# Substitutions in a nanobody against a Bacillales Nudix hydrolase domain

A surface that mixes charged side chains, aromatic rings and small apolar residues poses a chemical problem: a binder must fit it closely while compensating for the water it displaces from polar groups. Here that surface belongs to a Nudix hydrolase domain-containing protein from Bacillales, and the binder is a nanobody (VHH).

Target sequence: MGQIVKQKVLAYITRKNEGKTELLVFSHKDHPQAGLQVPGGGVEDDELLIDALYREIEEETGLKRDELQLQGKLHKQMYYSEDRSKYYERNFFHLALKRPVENEWDYTVESDGKDDGLRFHFEWRPIEEASKLAADMDNAVDWLEQA

Starting nanobody: QVQLVESGGGLVQAGGSLRLSCAASGRTDSVGDMGWYRQAPGKQRELVAAILPFGYKVYGDFVKGRFTISRGNAKNTVYLQMNSLSVEDTAVYYCAALNSEFEGFRAFYERFYKYWGQGTQVTVSS

Folding the sequences together gives this model.
């Protein structure tokens, strides 16, 4: 295994609401056909997984590290892309929300990069209803229920 | 240098089908996720389809199940199968690709596509 692996982090951010565990998901306001997603992104060179996790969460949701309690790593999904000749490694993490937030909100990315101005809509879904996320992002939901 | 070359366009009667192909050539190690856009005269260019990691496919709302994007056996090759064509599908269809450093949700946004083909005309007659 000497090949390049592109590492990714994905955040399962949860809250308890009326006895139910709910997962934070979002859609792209300008492209609702993209489907529902969880926060996440690529790990930069020499960046620890946990640092990438909190960086991506803050960039995409506005939630800061002190608003979240890391519960642990749920699962690692390996994917081989034949047309890229690369392994992709998705690392799924569970974080619990420490403070109340809205049931839904809009967020506009503010960054110096090309993602500046992207518009997201956040909402909560009961875990039982989180099985159809974009790009197989619901891959680790079963581990969330058993972790 | 990266070149994207579309093929398969042409004239077709309403209700008919076409299959568009696109292949990347040149220094393709910088080619990321690929997709199709179209532009009708006087209209803005719009996403038709994109294919992302894990085989996740995205289509413009106007597609309504009529088109299918697929990956070819050769690297950096994509197809667009277009069925049940109507006059409103008349447009220039462009193959496009992200820089390989971008992927995932960025495939939904035109501004992240670095490489573009010259386009292939699809004309649907009634």

All structures and binding outcomes below are computed, and none is measured. Each mutant derives from, and is compared with, the working design, meaning the best one so far. Numbering is sequential along each chain and follows no antibody scheme.

## D33->Y

D33->Y in CDR1 has a negative predicted effect. The aspartate only grazes target R84, whereas the tyrosine packs against it. The added packing may not repay the loss of a negative charge near that arginine. D33 stays.

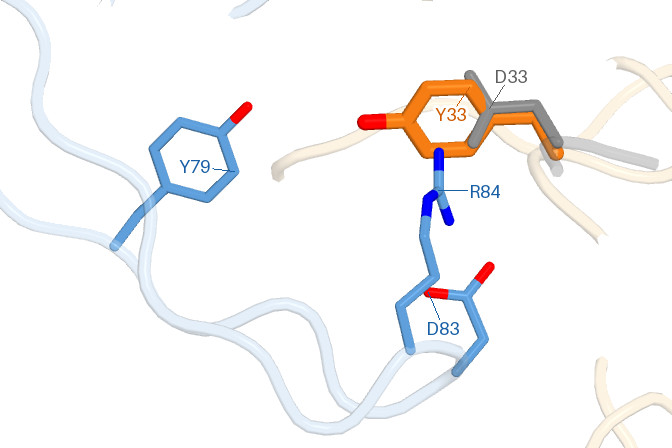
D33->Y near target Y79, D83 and R84, with the old side chain gray, the new one orange and target residues blue. These views use one predicted model apiece and draw its polar contacts as dashes; a bond that most other predictions lack is treated as absent in the text.

## F108->Q

With F108->Q in CDR3, predicted affinity is far lower. The phenylalanine rests against target H31 and A34 and makes a backbone hydrogen bond to H31. The mutant cannot be placed reliably on the target, so a mismatch between the polar amide and this patch is only an inference.

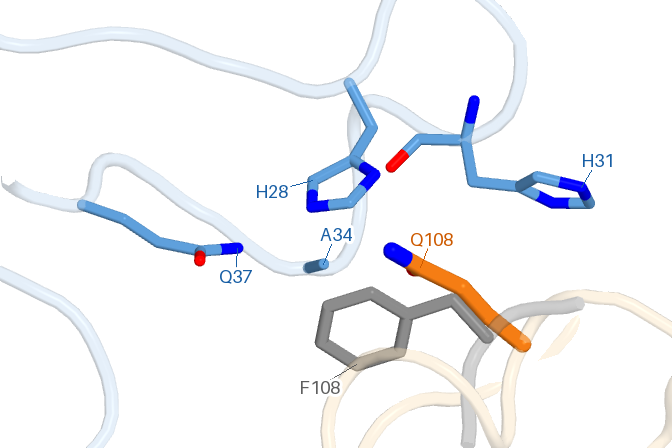
F108->Q with target H28, H31, A34 and Q37.

## F54->Y and G55->D

The CDR2 mutant carrying F54->Y and G55->D outperforms the working design in silico. Y54 keeps the packing against target Y79 and R90 and the backbone hydrogen bond to Y79. It trades contact with target Q77 for A135 and adds a hydrogen bond to R90, plausibly through its hydroxyl. Binder residue 55 only brushes target Y79 in either form. The contacts point to Y54, but neither substitution is tested alone. Both are carried forward.

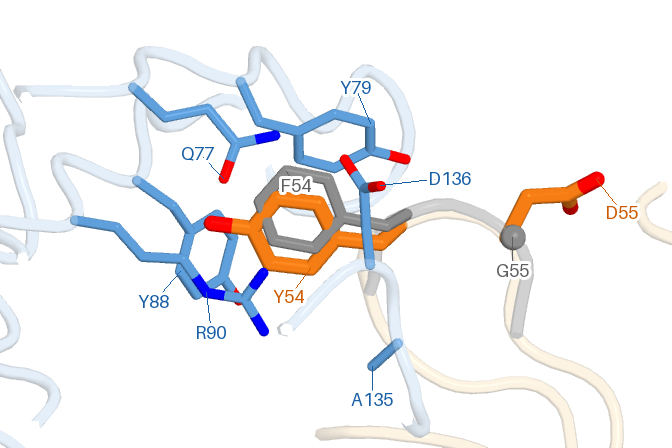
F54->Y and G55->D among target Q77, Y79, Y88, R90, A135 and D136.

## F102->D

Predicted affinity is higher with F102->D in CDR3. Both side chains lie against target K114, but aspartate adds a salt bridge, which probably suits this loop lysine better than a ring does. Elsewhere, binder Y54, V58 and S100 gain contacts with target Y88, Q33 and K6, respectively, while binder F105 leaves target H28. D102 joins the working design.

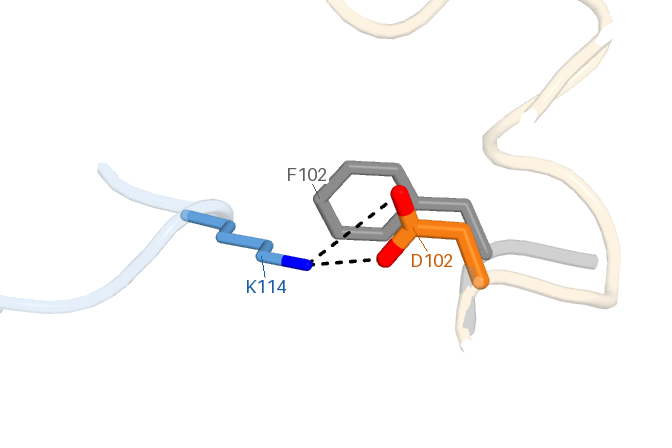
F102->D beside target K114.

## P53->W and R111->Y

Together, P53->W in CDR2 and R111->Y in CDR3 underperform in silico. Tryptophan extends the proline's packing from target Y88 to K8 and R90. Tyrosine, however, gives up the arginine's hydrogen bonds to the target backbone at K114 and D116 and scarcely reaches L118. That loss may outweigh the added packing, although the effects are not separated.

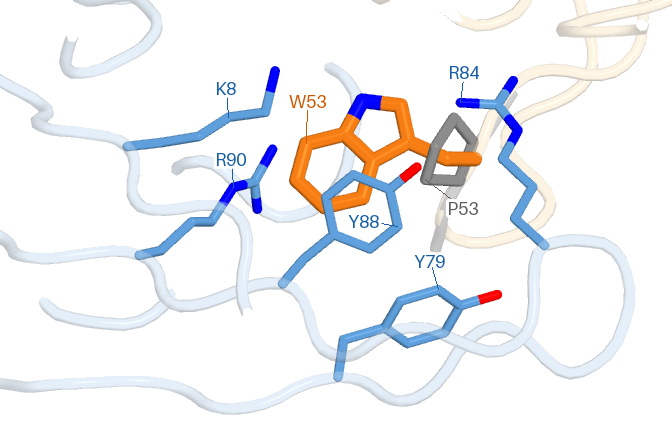
P53->W with target K8, Y79, R84, Y88 and R90.

## R106->H

R106->H in CDR3 leaves predicted affinity about the same. Arginine forms a salt bridge with target D115 but also lies against the like-charged K114. Histidine makes just a hydrogen bond to D115, so lost attraction and relieved repulsion may cancel. R106 is retained.

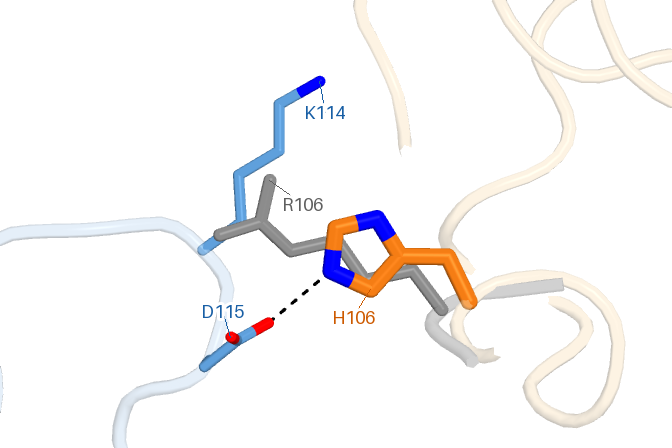
R106->H next to target K114 and D115.

## D33->K and F108->N

The predicted effect of D33->K with F108->N is strongly negative, and no dependable binding arrangement emerges. In the working design, D33 now forms a salt bridge with target R84, and F108 contacts target H31 and A34. Charge reversal could hurt, as could another amide at position 108, but their shares are unknown.

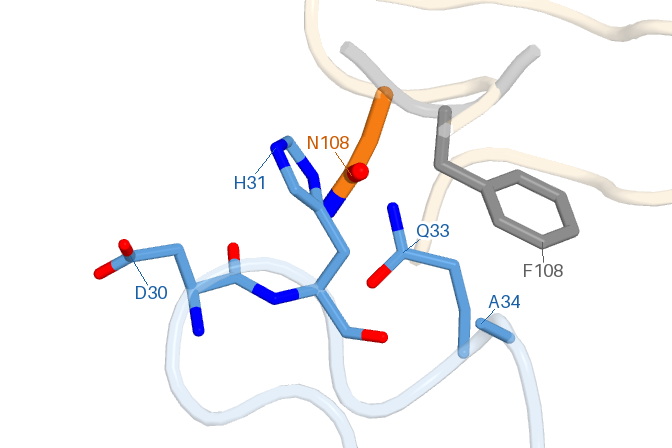
F108->N, overlaid on the earlier design's pose, near target D30, H31, Q33 and A34.

## F108->L

F108->L has a positive predicted effect. Leucine preserves the packing against target H31 and A34 and the backbone hydrogen bond to H31, and also reaches H28. Binder V58 shifts from target Q33 to A34, and binder Y59 gains a backbone hydrogen bond to Q33. Set beside the amide mutants, this suggests that the position needs hydrophobicity but no aromatic ring. L108 is carried forward.

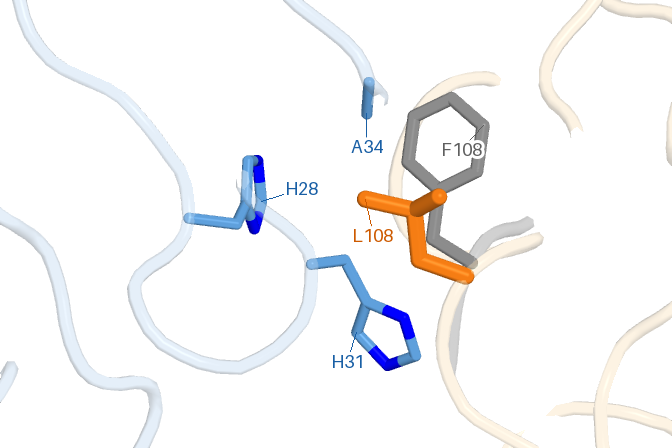
F108->L with target H28, H31 and A34.

## F105->V

The CDR3 mutant F105->V underperforms by a wide margin in silico. Phenylalanine spans target Q37, A134 and A135, whereas valine contacts H28 instead. Binder Y59 also loses its bond to target Q33. Since valine is apolar too, the likely deficit is size or shape.

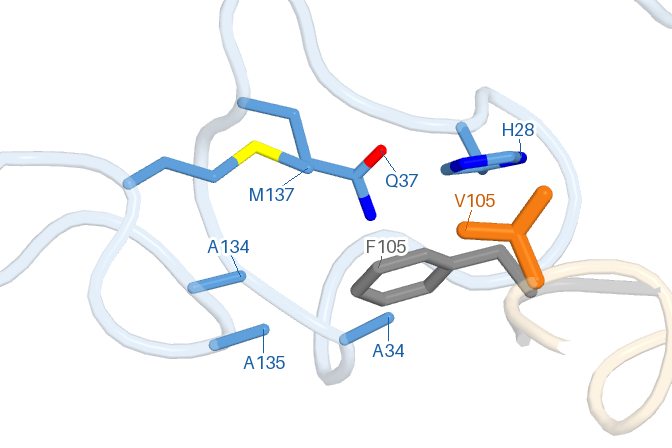
F105->V among target H28, A34, Q37, A134, A135 and M137.

## E103->D

The predicted effect of E103->D in CDR3 is roughly neutral. Glutamate forms salt bridges with target K8 and K86, and meets Y88 through packing and a hydrogen bond. The shorter aspartate loses Y88 and pairs with target K6 and K8. This lysine cluster appears to accommodate either acid, and E103 stays.

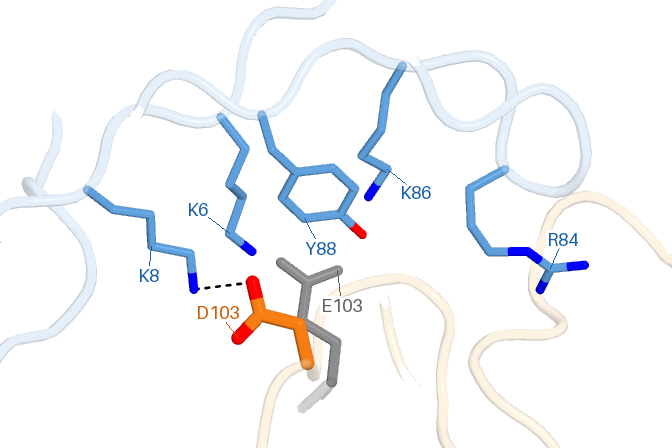
E103->D near target K6, K8, R84, K86 and Y88.

## F105->N and R106->W

Combining F105->N with R106->W gives much lower predicted affinity. Asparagine hydrogen-bonds to target H28 and Q37 but abandons A134 and A135. Tryptophan lies against target K114 and D115 without the salt bridge, and binder D102 and R111 lose contacts with K114. The valine result makes the missing F105 ring a plausible cause, though tryptophan may contribute.

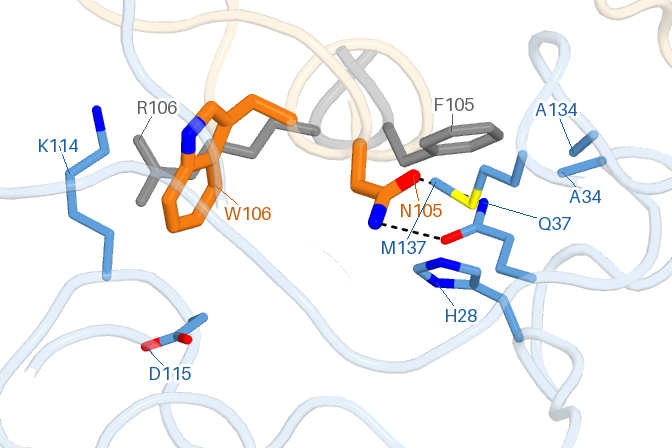
F105->N and R106->W with target H28, Q37, K114, D115 and A134.

## P53->L and D102->F

P53->L paired with D102->F performs about as well as the working design in silico. Leucine adds target Y79 to the existing Y88 contact, while the return to phenylalanine removes the salt bridge with target K114. Because aspartate was favored at 102 when tested alone, leucine may be offsetting a loss. Neither substitution is kept.

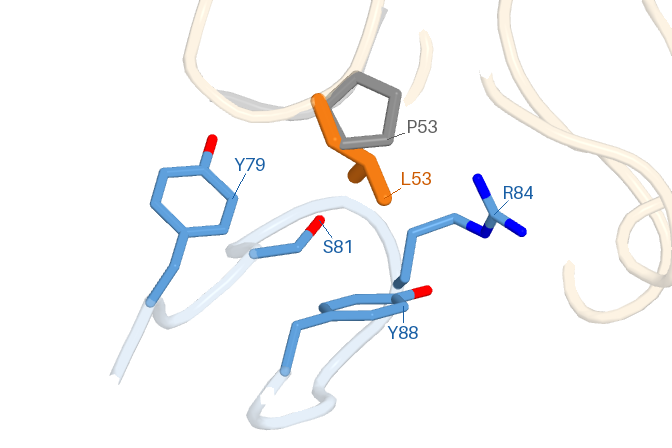
P53->L beside target Y79, S81, R84 and Y88.

## S100->A

Predicted affinity is essentially unchanged by S100->A in CDR3. Serine and alanine each make only glancing contact with target K86, so the hydroxyl seems to contribute little. The working design keeps S100.

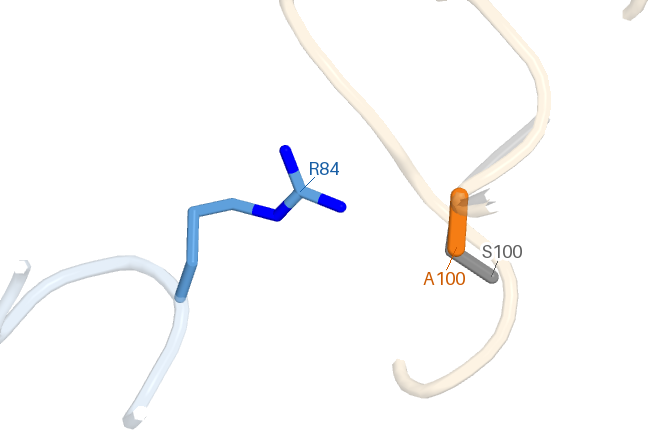
S100->A near target R84.

## E103->D and R106->Y

E103->D with R106->Y is about neutral in silico. D103 keeps the salt bridge to target K8 but loses K86 and Y88. Y106 rests on target K114 and D115, shedding both the arginine's salt bridge and its charge repulsion. Binder R111 loses its bonds to the target backbone, while binder Y54 and D61 gain packing elsewhere. These changes may balance, and the pair is not adopted.

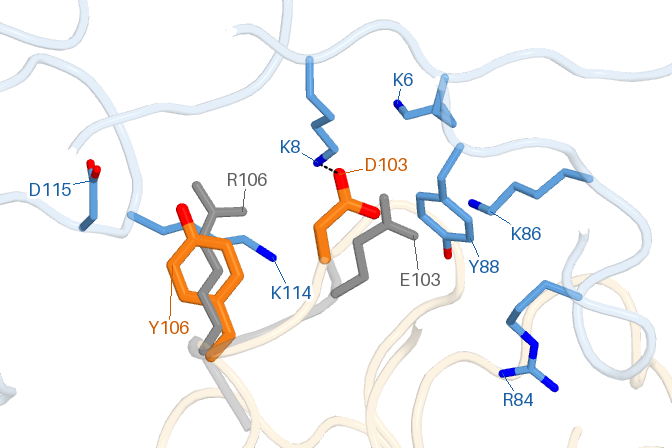
E103->D and R106->Y among target K6, K8, K86, Y88, K114 and D115.

## G32->D

G32->D in CDR1 lowers predicted affinity. Glycine hardly meets target R84, whereas aspartate gains a backbone hydrogen bond to it and a salt bridge with target K86. These local gains do not explain the result. The cost may lie elsewhere: binder D55 and R71 approach the like-charged target D83 and R84, respectively, and binder P53, Y59 and N76 lose contacts.

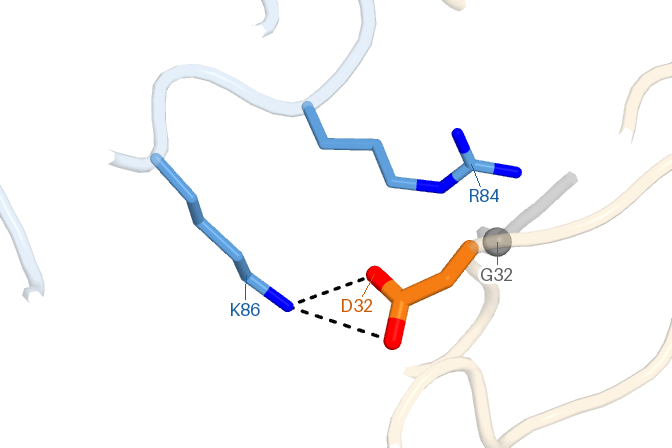
G32->D beside target R84 and K86.

## Y56->V

For Y56->V in CDR2, the predicted effect is negative. Tyrosine hydrogen-bonds to the backbone of target A34 and covers A134 and A135. Valine only skims A34 and A135, probably because it is too short to bridge these loops, and it has no hydroxyl to offer.

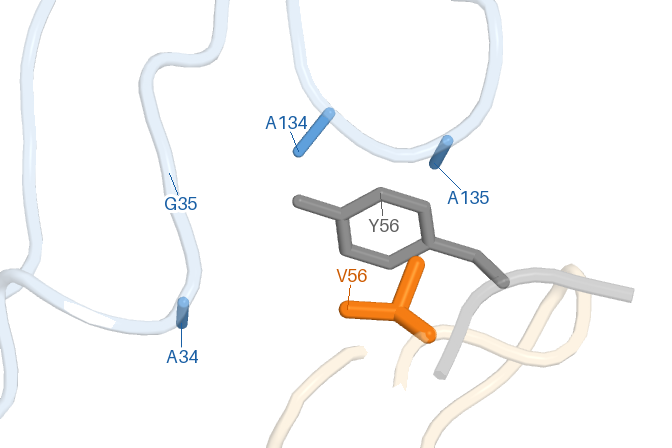
Y56->V with target A34, G35, A134 and A135.

## P53->V and Y109->R

The mutant with P53->V and Y109->R greatly underperforms in silico, and its position on the target is uncertain. In the working design, P53 contacts target Y88, while Y109 hydrogen-bonds to target H28 and nestles against H28, H31 and L118. A flexible cation may replace that ring poorly, but the valine's role cannot be excluded.

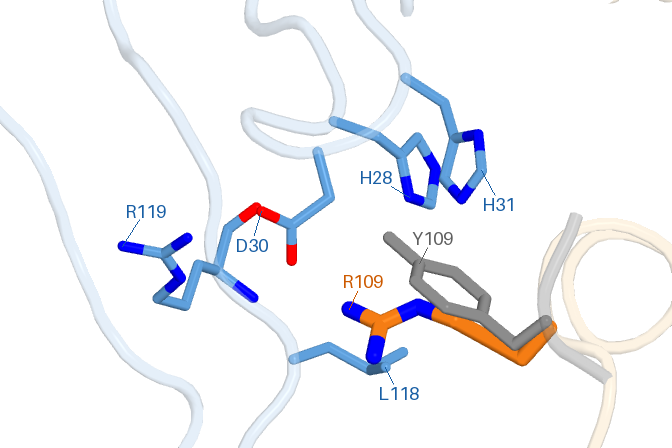
Y109->R, overlaid on the earlier design's pose, near target H28, D30, H31, L118 and R119.

## F54->Y, G55->D, F102->D and F108->L combined

The best design of the series carries these four substitutions. Its predicted affinity is far higher than that of the starting nanobody, and its interface is modelled with confidence.

Final nanobody: QVQLVESGGGLVQAGGSLRLSCAASGRTDSVGDMGWYRQAPGKQRELVAAILPYDYKVYGDFVKGRFTISRGNAKNTVYLQMNSLSVEDTAVYYCAALNSEDEGFRALYERFYKYWGQGTQVTVSS

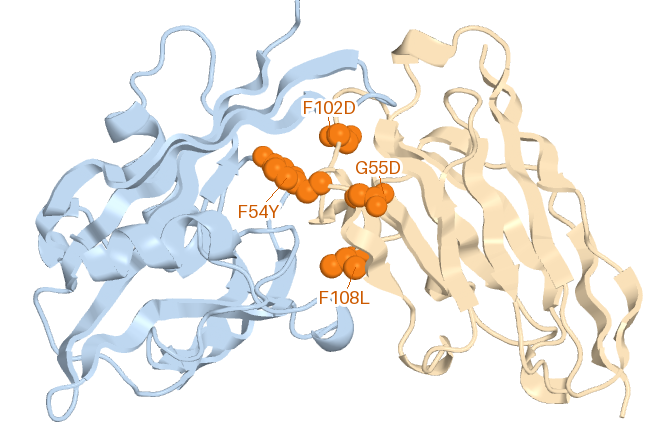
The final complex, with the target pale blue, the binder pale orange and side chains that differ from the start as orange spheres.

The predictions favor well-fitted hydrophobic side chains over the target's histidines and alanines. Binder position 108 does best with leucine, among the residues tried, against target H28, H31 and A34. Binder F105 and Y56 supply large rings over target A134 and A135. Tyrosines that both pack and hydrogen-bond are favored at binder 54, by target Y79 and R90, and at binder 109, by target H28, although that evidence comes from paired substitutions.

At the target's lysines, the predictions favor acids: aspartate at binder 102 for K114, and either acid at binder 103 for the cluster around K8. Binder positions 100 and 106 are more permissive. Framework R71, K75 and N76 contact target D83 and S85 but are untested.

The changes to avoid, on these predictions, are amides at binder 108, smaller side chains at 105 or 56, aspartate at 32 and tyrosine at 33. Replacing binder Y109 or R111, or reversing the charge of D33, is suspect on less direct evidence. A new salt bridge or extra packing is best judged together with what the rest of the modelled interface gives up.